# Fitting an antibody to the sulfur carrier ThiS

Target, thiamine biosynthesis protein ThiS from Porphyromonas (possibly one domain of it): MEITLNRERIEIPENSSLETILKEHGWENGHVAVAINKTIIKRTAWAETIIRPGDDILIIGAVRGG

Starting antibody, heavy and light variable domains: VH: QVQLLQSGAELVRPGASVTLSCKASGYDILFYNTHWVKQTPVRGLDWIGAFFPIIDHVASNQKVKGRAILTADKSSSTAYMELRSLTSEDSAVYYCTRGDFILGLDVWGTGTTVTVSS VL: DVLMTQTPLSLPVSLGGQASISCRSSQSLLNSNGNTYLEWYLQKPGQSPKLLIYKVSNRASGVPDRFSGSGSGTDFTLKISRVETEDLGVYYCFQGSSGTLTFGGGTKLEIK

The two are predicted to dock like this:
């Protein structure tokens, strides 16, 4: 299914969780905030949040690690 | 449609302060980081710092720490940089740029020329 | 601070030719999350900088496939095949991985 991640259209498996997407991009343990369709999703909800077709996901970082 | 429009050229005296503005259109500045970059012919591009509105956090280059104040106003969709205690070494073009966590600095402002002259 | 060293400073090239620009960092740009935040920017004369490449090798939207990035650790390369007049300007590498974020000194691409 197609979604948008930080303005790029990408294909992900059906029924992917937000946590899975963040893990695949190396952000599961990062100092980031995440919004879906301009709504902030708390870290405690990442695993239970299922991505829908056309979702606009925005990773917002304070620091890229270092 | 997405763009950053910067305030016009500034001519200022040494020791003064200047405030540069950066108006965002086509997106909500609350959901992005805004970076500031200095450009001179000799040094090219130098990163000054960034404001991270979601967590109300500023990261800045040590060389300007304490002199550069980075803020944003969501209601006017405008980011600001105040530079204090200006010297001739601060004469430069200053860009604001949108920080995308994945893509990097993906949208750049038009630039503001600051001239510090005695 | 991570020092970013670009070579050459000036790169004359024939139209239709190939250009290769080197960027070296004073320390590894490999982030603990496995990503390498090395970017390339082009500033055409009289314009603001524009993102070309992010995360070493990914082209930004609208960037032609004749631009390619490669490298790892401390050693990175931007290659431009079939150089066109629209490619002229100053190229900057940039590290977004650690500490104070830093640009390379720039490489001016110009026609012979």
């Amino acid at each position: 299914m197609e979604i948008t991640l930080n303005r790029e259209r990408i294909e992900i498996p059906e029924n992917s969780s937000l946590e899975t997407i963040l893990k695949e991009h190396g952000w599961e343990n990062g100092h980031v905030a995440v919004a879906i369709n301009k709504t902030i999703i708390k870290r405690t909800a990442w695993a239970e949040t299922i991505i829908r077709p056309g979702d606009d996901i925005l990773i917002i970082g304070a620091v890229r690690g270092g | 449609q997405v763009q950053l429009l910067q305030s016009g050229a500034e001519l200022v005296r040494p020791g003064a302060s200047v405030t540069l503005s950066c108006k965002a259109s086509g997106y909500d500045i609350l959901f992005y980081n805004t970076h500031w970059v200095k450009q001179t012919p000799v040094r090219g591009l130098d990163w000054i710092g960034a404001f991270f509105p979601i967590i109300d956090h500023v990261a800045s280059n040590q060389k300007v720490k304490g002199r550069a104040i980075l803020t944003a106003d969501k209601s006017s969709s405008t980011a600001y940089m105040e530079l204090r205690s200006l010297t001739s070494e601060d004469s430069a073009v200053y860009y604001c740029t949108r920080g995308d966590f994945i893509l990097g600095l993906d949208v750049w402002g038009t630039g503001t020329t600051v001239t510090v002259s005695s | 601070d991570v020092l970013m060293t670009q070579t050459p400073l000036s790169l004359p090239v024939s139209l239709g030719g190939q250009a290769s620009i080197s960027c070296r960092s004073s320390q590894s740009l490999l982030n603990s999350n496995g990503n390498t935040y090395l970017e390339w920017y082009l500033q055409k004369p009289g314009q603001s900088p524009k993102l070309l490449i992010y995360k070493v090798s990914n082209r930004a939207s609208g960037v032609p496939d004749r631009f390619s990035g490669s490298g790892s650790g401390t050693d990175f390369t931007l290659k431009i095949s079939r150089v066109e007049t629209e490619d002229l300007g100053v190229y900057y590498c940039f590290q977004g991985s650690s500490g104070t974020l830093t640009f390379g000194g720039g490489t001016k691409l110009e026609i012979k």

ThiS is a small protein that carries sulfur for making thiamine. The antibody meets it on three kinds of surface: a greasy patch (A33, A35, I40, L58, I60), a charged edge (R7, E8) beside N6 and W27, and the flexible tail from G61 to G66. In the starting model, heavy-chain F31 and I54 cover the greasy patch, and F101 sits between W27 and the tail. Heavy-chain D100 forms a salt bridge with target R7, and light-chain E39 forms one with target R64.

Both the structures and the binding outcomes are computed; nothing here has been measured. Each variant is compared with the template, meaning the best design so far. Residues are numbered sequentially along each chain, not by an antibody scheme.

## 1. Heavy-chain I to V at position 54

With I to V at position 54, predicted binding holds steady, and the template stays as it was. This CDR-H2 isoleucine packs against target A33, I40 and I60. The shorter valine keeps only I60, and heavy-chain D100 loses a backbone hydrogen bond to target R64. Valine still offers some hydrocarbon surface, which may be enough here.

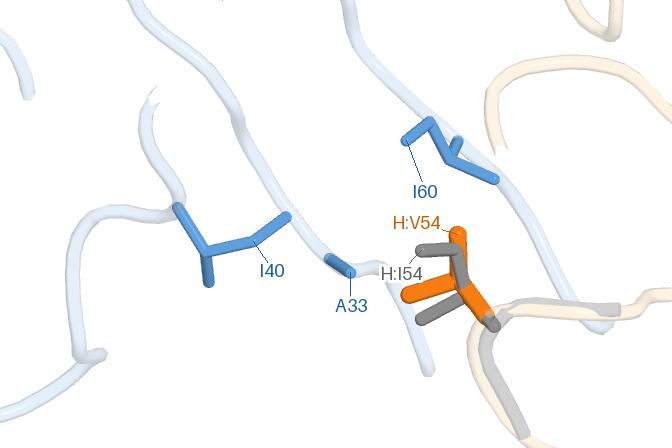
Heavy-chain I to V at position 54, near target A33, I40 and I60, with the old side chain in gray, the new one in orange and the target in blue. In every panel, a dashed line is a polar contact in that particular model; the text follows the consensus of the predictions, so the two can differ.

## 2. Heavy-chain I to R at position 102

The binder with I to R at position 102 is predicted to underperform the template, which is kept. In CDR-H3, the isoleucine lies against target N6 and W27. The model cannot place the arginine with confidence, so no contact clearly replaces that packing. A likely reason is that a long, charged side chain is a poor substitute for a hydrophobic one beside W27.

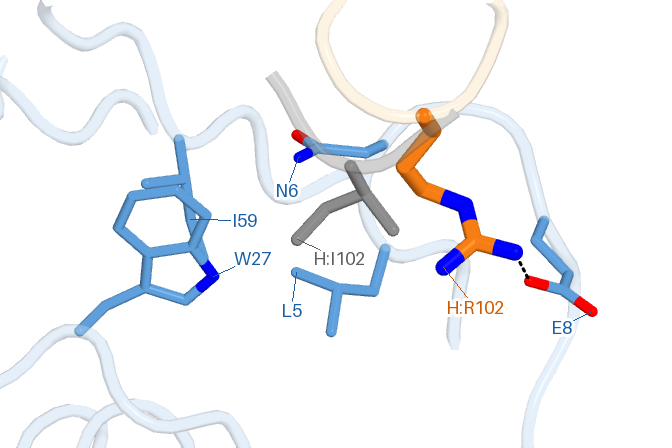
Heavy-chain I to R at position 102, with target L5, N6, E8, W27 and I59.

## 3. Heavy-chain L to K at position 103

Next along CDR-H3, L to K at position 103 strengthens predicted binding to the target, and this variant becomes the template. The leucine packs against target E8. The lysine instead sits near target R7, another positive charge, while heavy-chain Y32 loses its packing on R7. Two like charges should not attract, so these contacts do not explain the gain.

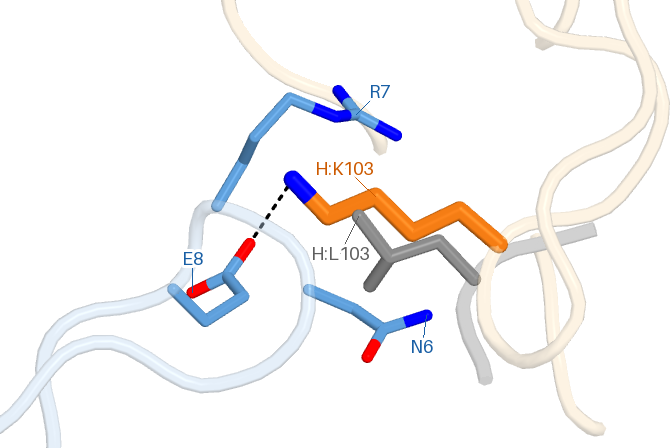
Heavy-chain L to K at position 103, with target N6, R7 and E8.

## 4. Heavy-chain I to T at position 54

With I to T at position 54, binding is again expected to hold steady, and the template is unchanged. The isoleucine now packs on target I40 and I60, and the threonine keeps only I40. Threonine is more polar but retains a methyl group, so this spot in CDR-H2 seems tolerant of a smaller side chain.

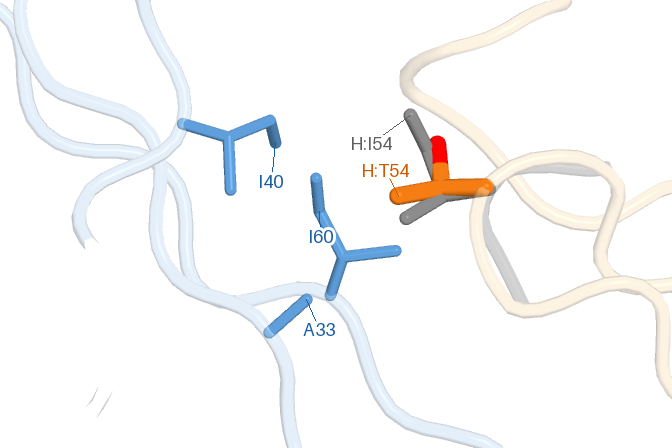
Heavy-chain I to T at position 54, with target A33, I40 and I60.

## 5. Heavy-chain K to S at position 103

The binder with K to S at position 103 falls behind the template in the prediction, so the lysine stays. That lysine sits close to target R7, whereas the serine has no confidently modelled contact. Serine is short and uncharged, and probably cannot do whatever the lysine does at this edge.

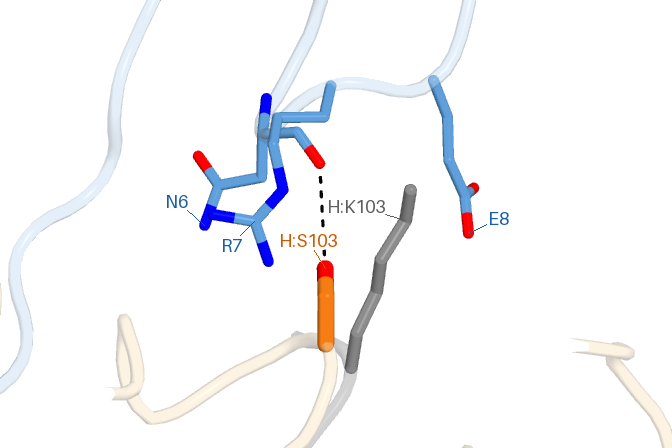
Heavy-chain K to S at position 103, with target N6, R7 and E8.

## 6. Heavy-chain R to S at position 98

At the start of CDR-H3, R to S at position 98 leaves predicted binding about as it was, and the template is kept. The arginine sits near target R7, like charge facing like, and the serine makes no steady contact with the target. Heavy-chain D100 gains packing on R7, but Y32 loses its hydrogen bond to the same residue. Relief from the repulsion may be offset by that loss.

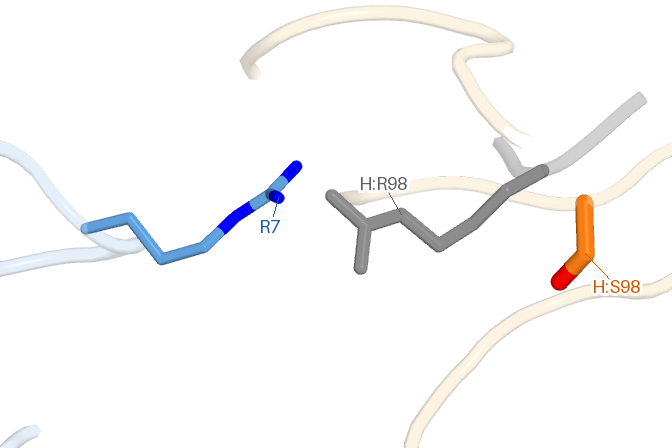
Heavy-chain R to S at position 98, with target R7.

## 7. Heavy-chain F to D at position 31

With F to D at position 31, predicted binding weakens greatly, and the template stands. The CDR-H1 phenylalanine packs across target A35, K38, L58 and I60. The aspartate has no confident placement. Although K38 is positively charged, most of this surface is hydrophobic, and a small acid probably suits it badly.

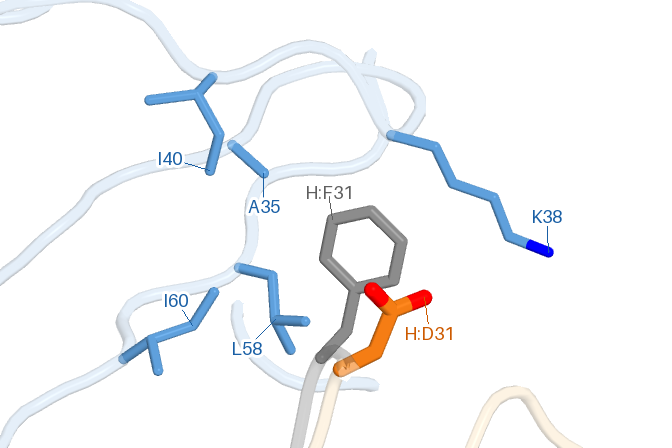
Heavy-chain F to D at position 31, laid onto the earlier design's pose, with target A35, K38, I40, L58 and I60.

## 8. Heavy-chain F to E at position 101, light-chain N to M at position 35

The binder with F to E at heavy-chain position 101 and N to M at light-chain position 35 is predicted to bind less well than the template, which remains. The CDR-H3 phenylalanine touches target W27, V32, I59, G61 and R64. The CDR-L1 asparagine hydrogen-bonds to the backbone of target H25. Neither replacement is placed confidently. Losing the aromatic ring is a plausible cause, but the pair cannot be separated.

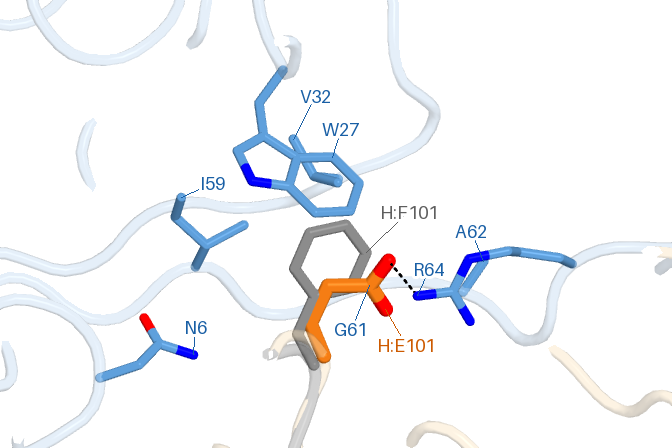
Heavy-chain F to E at position 101, with target N6, W27, V32, I59, G61, A62 and R64.

## 9. Heavy-chain N to T at position 33

In CDR-H1, N to T at position 33 improves predicted binding to the target, and the variant becomes the template. The asparagine hydrogen-bonds to the backbone of target G61, while the threonine packs on G61 and A62. Heavy-chain F101 also gains packing on target I60, and light-chain G96 gains a backbone-to-backbone hydrogen bond with R64, though I54 lets go of I60. Threonine's methyl group may suit this small, nonpolar stretch.

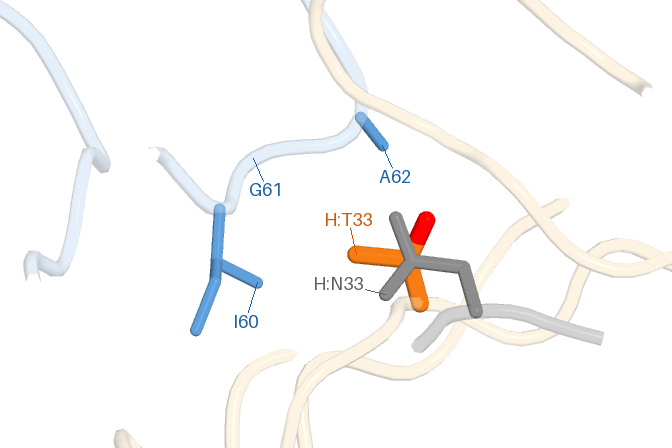
Heavy-chain N to T at position 33, with target I60, G61 and A62.

## 10. Heavy-chain F to Q at position 52, light-chain S to Y at position 97

With F to Q at heavy-chain position 52 and S to Y at light-chain position 97, binding is predicted to improve, and both substitutions enter the template. In CDR-H2, the phenylalanine packs on target H31 and G61, and the glutamine on I60. In CDR-L3, the tyrosine adds packing on target R64 and G65 while keeping a backbone hydrogen bond with G65. Heavy-chain I55 also picks up A33 and G61. The added tyrosine contact may help, but the gain belongs to the pair.

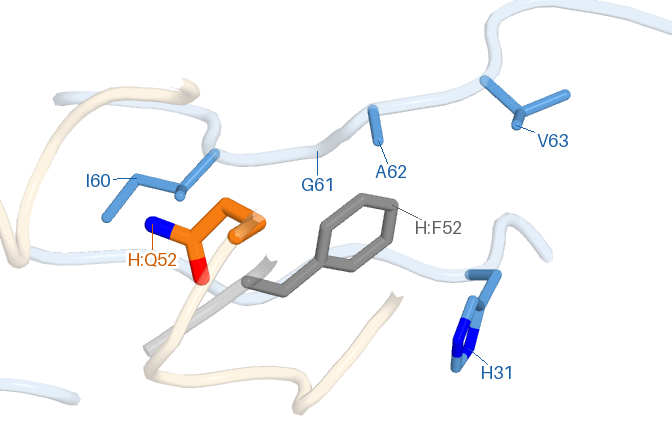
Heavy-chain F to Q at position 52, with target H31, I60, G61, A62 and V63.

## 11. Heavy-chain F to Y at position 101, light-chain Y to E at position 54

The binder with F to Y at heavy-chain position 101 and Y to E at light-chain position 54 matches the template in the prediction, so the template does not change. The new tyrosine repeats the phenylalanine's contacts with target W27, V32, I59, G61, V63 and R64, including the backbone hydrogen bond to R64. The light-chain framework tyrosine gives up a hydrogen bond to target E8 for a glutamate of like charge. Keeping an aromatic ring at 101 may be what preserves the fit.

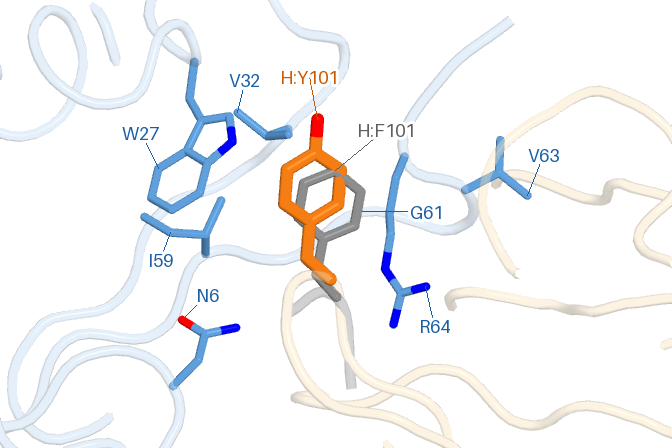
Heavy-chain F to Y at position 101, with target N6, W27, V32, I59, G61, V63 and R64.

## 12. Heavy-chain K to R at position 103

At the charged edge, K to R at position 103 makes little difference to predicted binding, and the lysine is retained. The lysine now hydrogen-bonds to the backbone of target R7 and packs on R7 and E8. The arginine keeps the bond to R7 and adds one to the backbone of N6, but loses the packing on E8. Both side chains are long and positively charged, which probably makes them interchangeable.

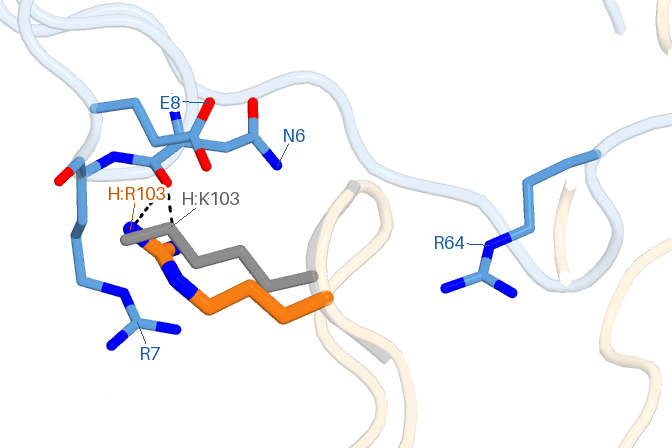
Heavy-chain K to R at position 103, with target N6, R7, E8 and R64.

## 13. Heavy-chain F to N at position 31, light-chain N to D at position 31

With F to N at heavy-chain position 31 and N to D at light-chain position 31, predicted binding weakens, and the template is kept. The phenylalanine covers target A35, K38, I40 and I60, while the new asparagine reaches only L58. On the light chain, the original asparagine hydrogen-bonds to the backbone of target R64, and the aspartate makes just slight contact with G26. A polar side chain seems a poor match for the greasy patch, though either change could be responsible.

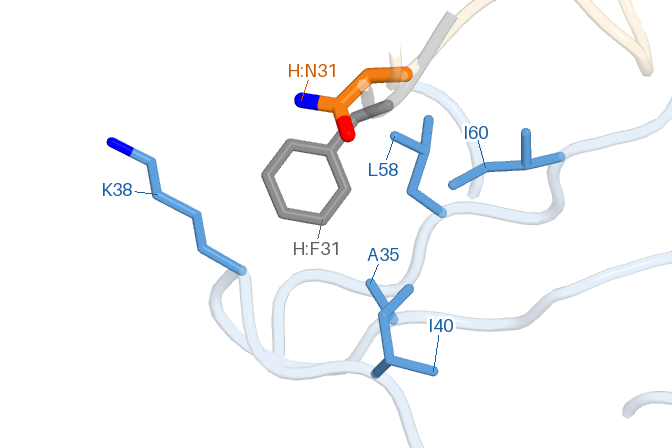
Heavy-chain F to N at position 31, with target A35, K38, I40, L58 and I60.

## 14. Light-chain Y to S at position 97, light-chain S to G at position 98

The binder with Y to S at position 97 and S to G at position 98 is predicted to outbind the template and replaces it. In CDR-L3, the tyrosine's packing on target R64 and G65 shrinks to a light touch from serine. The backbone hydrogen bond with G65 now comes from the new glycine. Heavy-chain Q52 gains G61 and A62, and W47 gains V63. Small residues may let the loop's backbone do the work, but the two changes are not isolated.

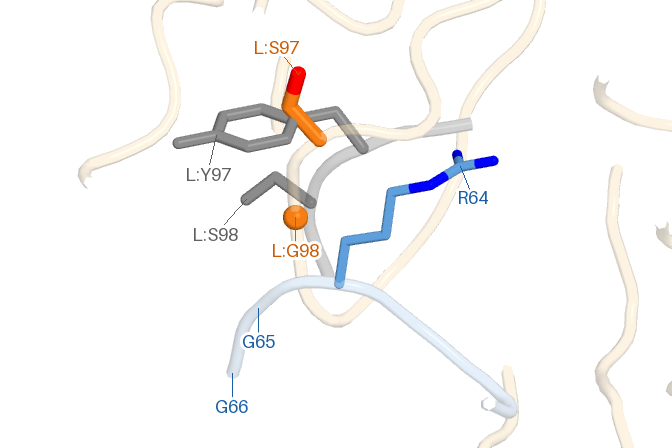
Light-chain Y to S at position 97 and S to G at position 98, with target R64, G65 and G66.

## 15. Heavy-chain G to M at position 104, light-chain Y to W at position 37

Together, G to M at heavy-chain position 104 and Y to W at light-chain position 37 weaken predicted binding by a large margin, and the template stays. The CDR-H3 glycine makes only minor contact with target R64, and the methionine none that lasts. The CDR-L1 tyrosine hydrogen-bonds to target W27 and packs on W27 and R64, whereas the tryptophan only grazes G65. Loss of the tyrosine's contacts is the visible damage, but methionine's share is unknown.

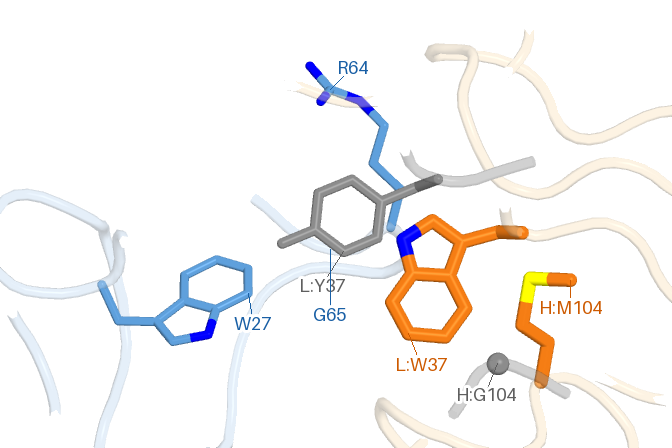
Light-chain Y to W at position 37 and heavy-chain G to M at position 104, with target W27, R64 and G65.

## 16. Heavy-chain Y to W at position 32, light-chain G to S at position 99

With Y to W at heavy-chain position 32 and G to S at light-chain position 99, binding is expected to stay level, and the template is unchanged. The CDR-H1 tyrosine hydrogen-bonds to target R7, while the tryptophan packs on R7 and L58. The CDR-L3 serine packs on G65, where the glycine has only loose contacts. One aromatic residue may stand in for another at position 32, trading a polar contact for a broader one.

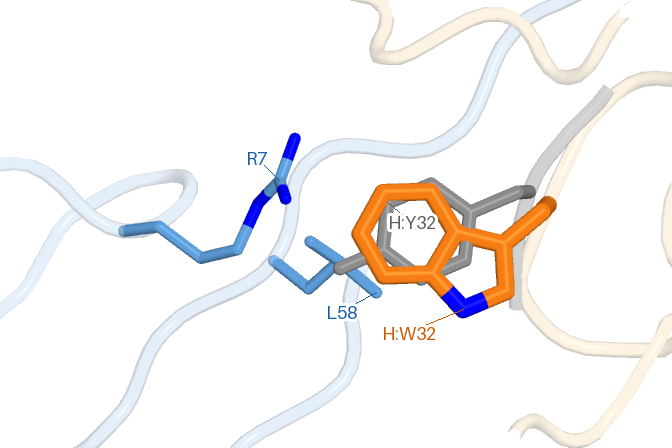
Heavy-chain Y to W at position 32, with target R7 and L58.

## 17. Heavy-chain F to L at position 31, heavy-chain I to V at position 54

The binder with F to L at position 31 and I to V at position 54 does worse than the template in the prediction, so neither change is adopted. The phenylalanine packs on target A35, K38, I40 and I60, and the leucine keeps just K38 and I60. Position 54 holds on to I40 either way. Since this valine was neutral in an earlier template, the smaller, non-aromatic leucine is the likelier culprit, though not a proven one.

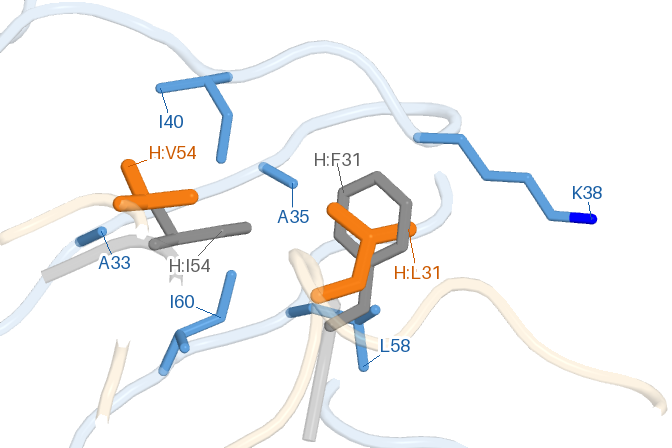
Heavy-chain F to L at position 31 and I to V at position 54, with target A33, A35, K38, I40, L58 and I60.

## 18. Heavy-chain T to L at position 33, light-chain G to K at position 98

In tandem, T to L at heavy-chain position 33 and G to K at light-chain position 98 reduce predicted binding, and the template holds. The threonine hydrogen-bonds to the backbone of target G61 and packs on A62, while the leucine only packs, on A62 and V63. The light-chain glycine's backbone hydrogen bond with G65 disappears, and the lysine barely meets R64, a like charge. Both losses could matter, and the pair does not say which dominates.

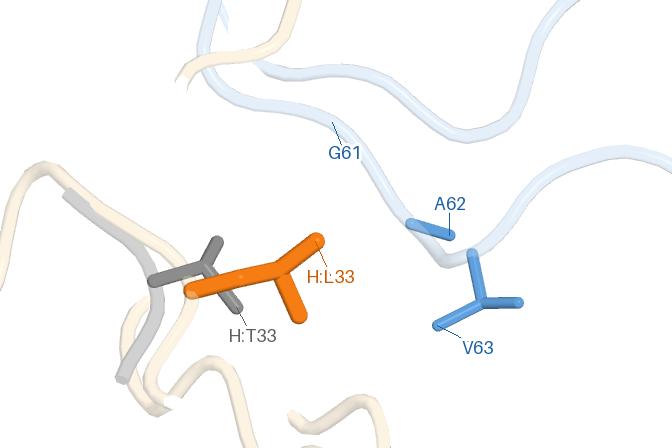
Heavy-chain T to L at position 33, with target G61, A62 and V63.

## The best design

The overall best is the variant from section 14, predicted to bind far better than the starting antibody. It carries heavy-chain T33, Q52 and K103 and light-chain G98.

Final antibody, heavy and light variable domains: VH: QVQLLQSGAELVRPGASVTLSCKASGYDILFYTTHWVKQTPVRGLDWIGAFQPIIDHVASNQKVKGRAILTADKSSSTAYMELRSLTSEDSAVYYCTRGDFIKGLDVWGTGTTVTVSS VL: DVLMTQTPLSLPVSLGGQASISCRSSQSLLNSNGNTYLEWYLQKPGQSPKLLIYKVSNRASGVPDRFSGSGSGTDFTLKISRVETEDLGVYYCFQGSGGTLTFGGGTKLEIK

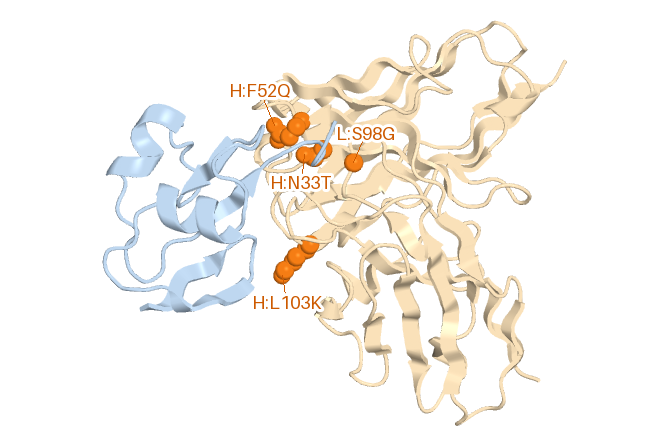
The whole final complex, with the target in pale blue, the binder in pale orange and the side chains that differ from the start as orange spheres.

## What this target wants from a binder

The predictions favor a large aromatic side chain at heavy-chain position 31, over the greasy patch. Aspartate there is costly on its own, and asparagine and leucine both appear in weaker pairs. Position 101 also seems to want an aromatic ring between W27 and the tail, with tyrosine an apparent equal of phenylalanine. Position 102 favors a hydrophobic residue over arginine, while position 54 tolerates valine or threonine.

At the charged edge, position 103 favors a long, positive side chain, with lysine and arginine level and both leucine and serine weaker than lysine. Heavy-chain D100 and D106 supply the acids that pair with target R7. Arginine at position 98 appears dispensable.

Along the tail, threonine is favored over asparagine at heavy-chain position 33, and glutamine at 52 belongs to the best design, though it was never tested alone. Light-chain N31 and E39 hold target R64, and Y37 bridges W27 and R64. Glycine at light-chain 98 offers a backbone bond to G65, so a bulky or charged residue there looks risky. Above all, the predictions advise against putting polar or charged groups on the greasy patch.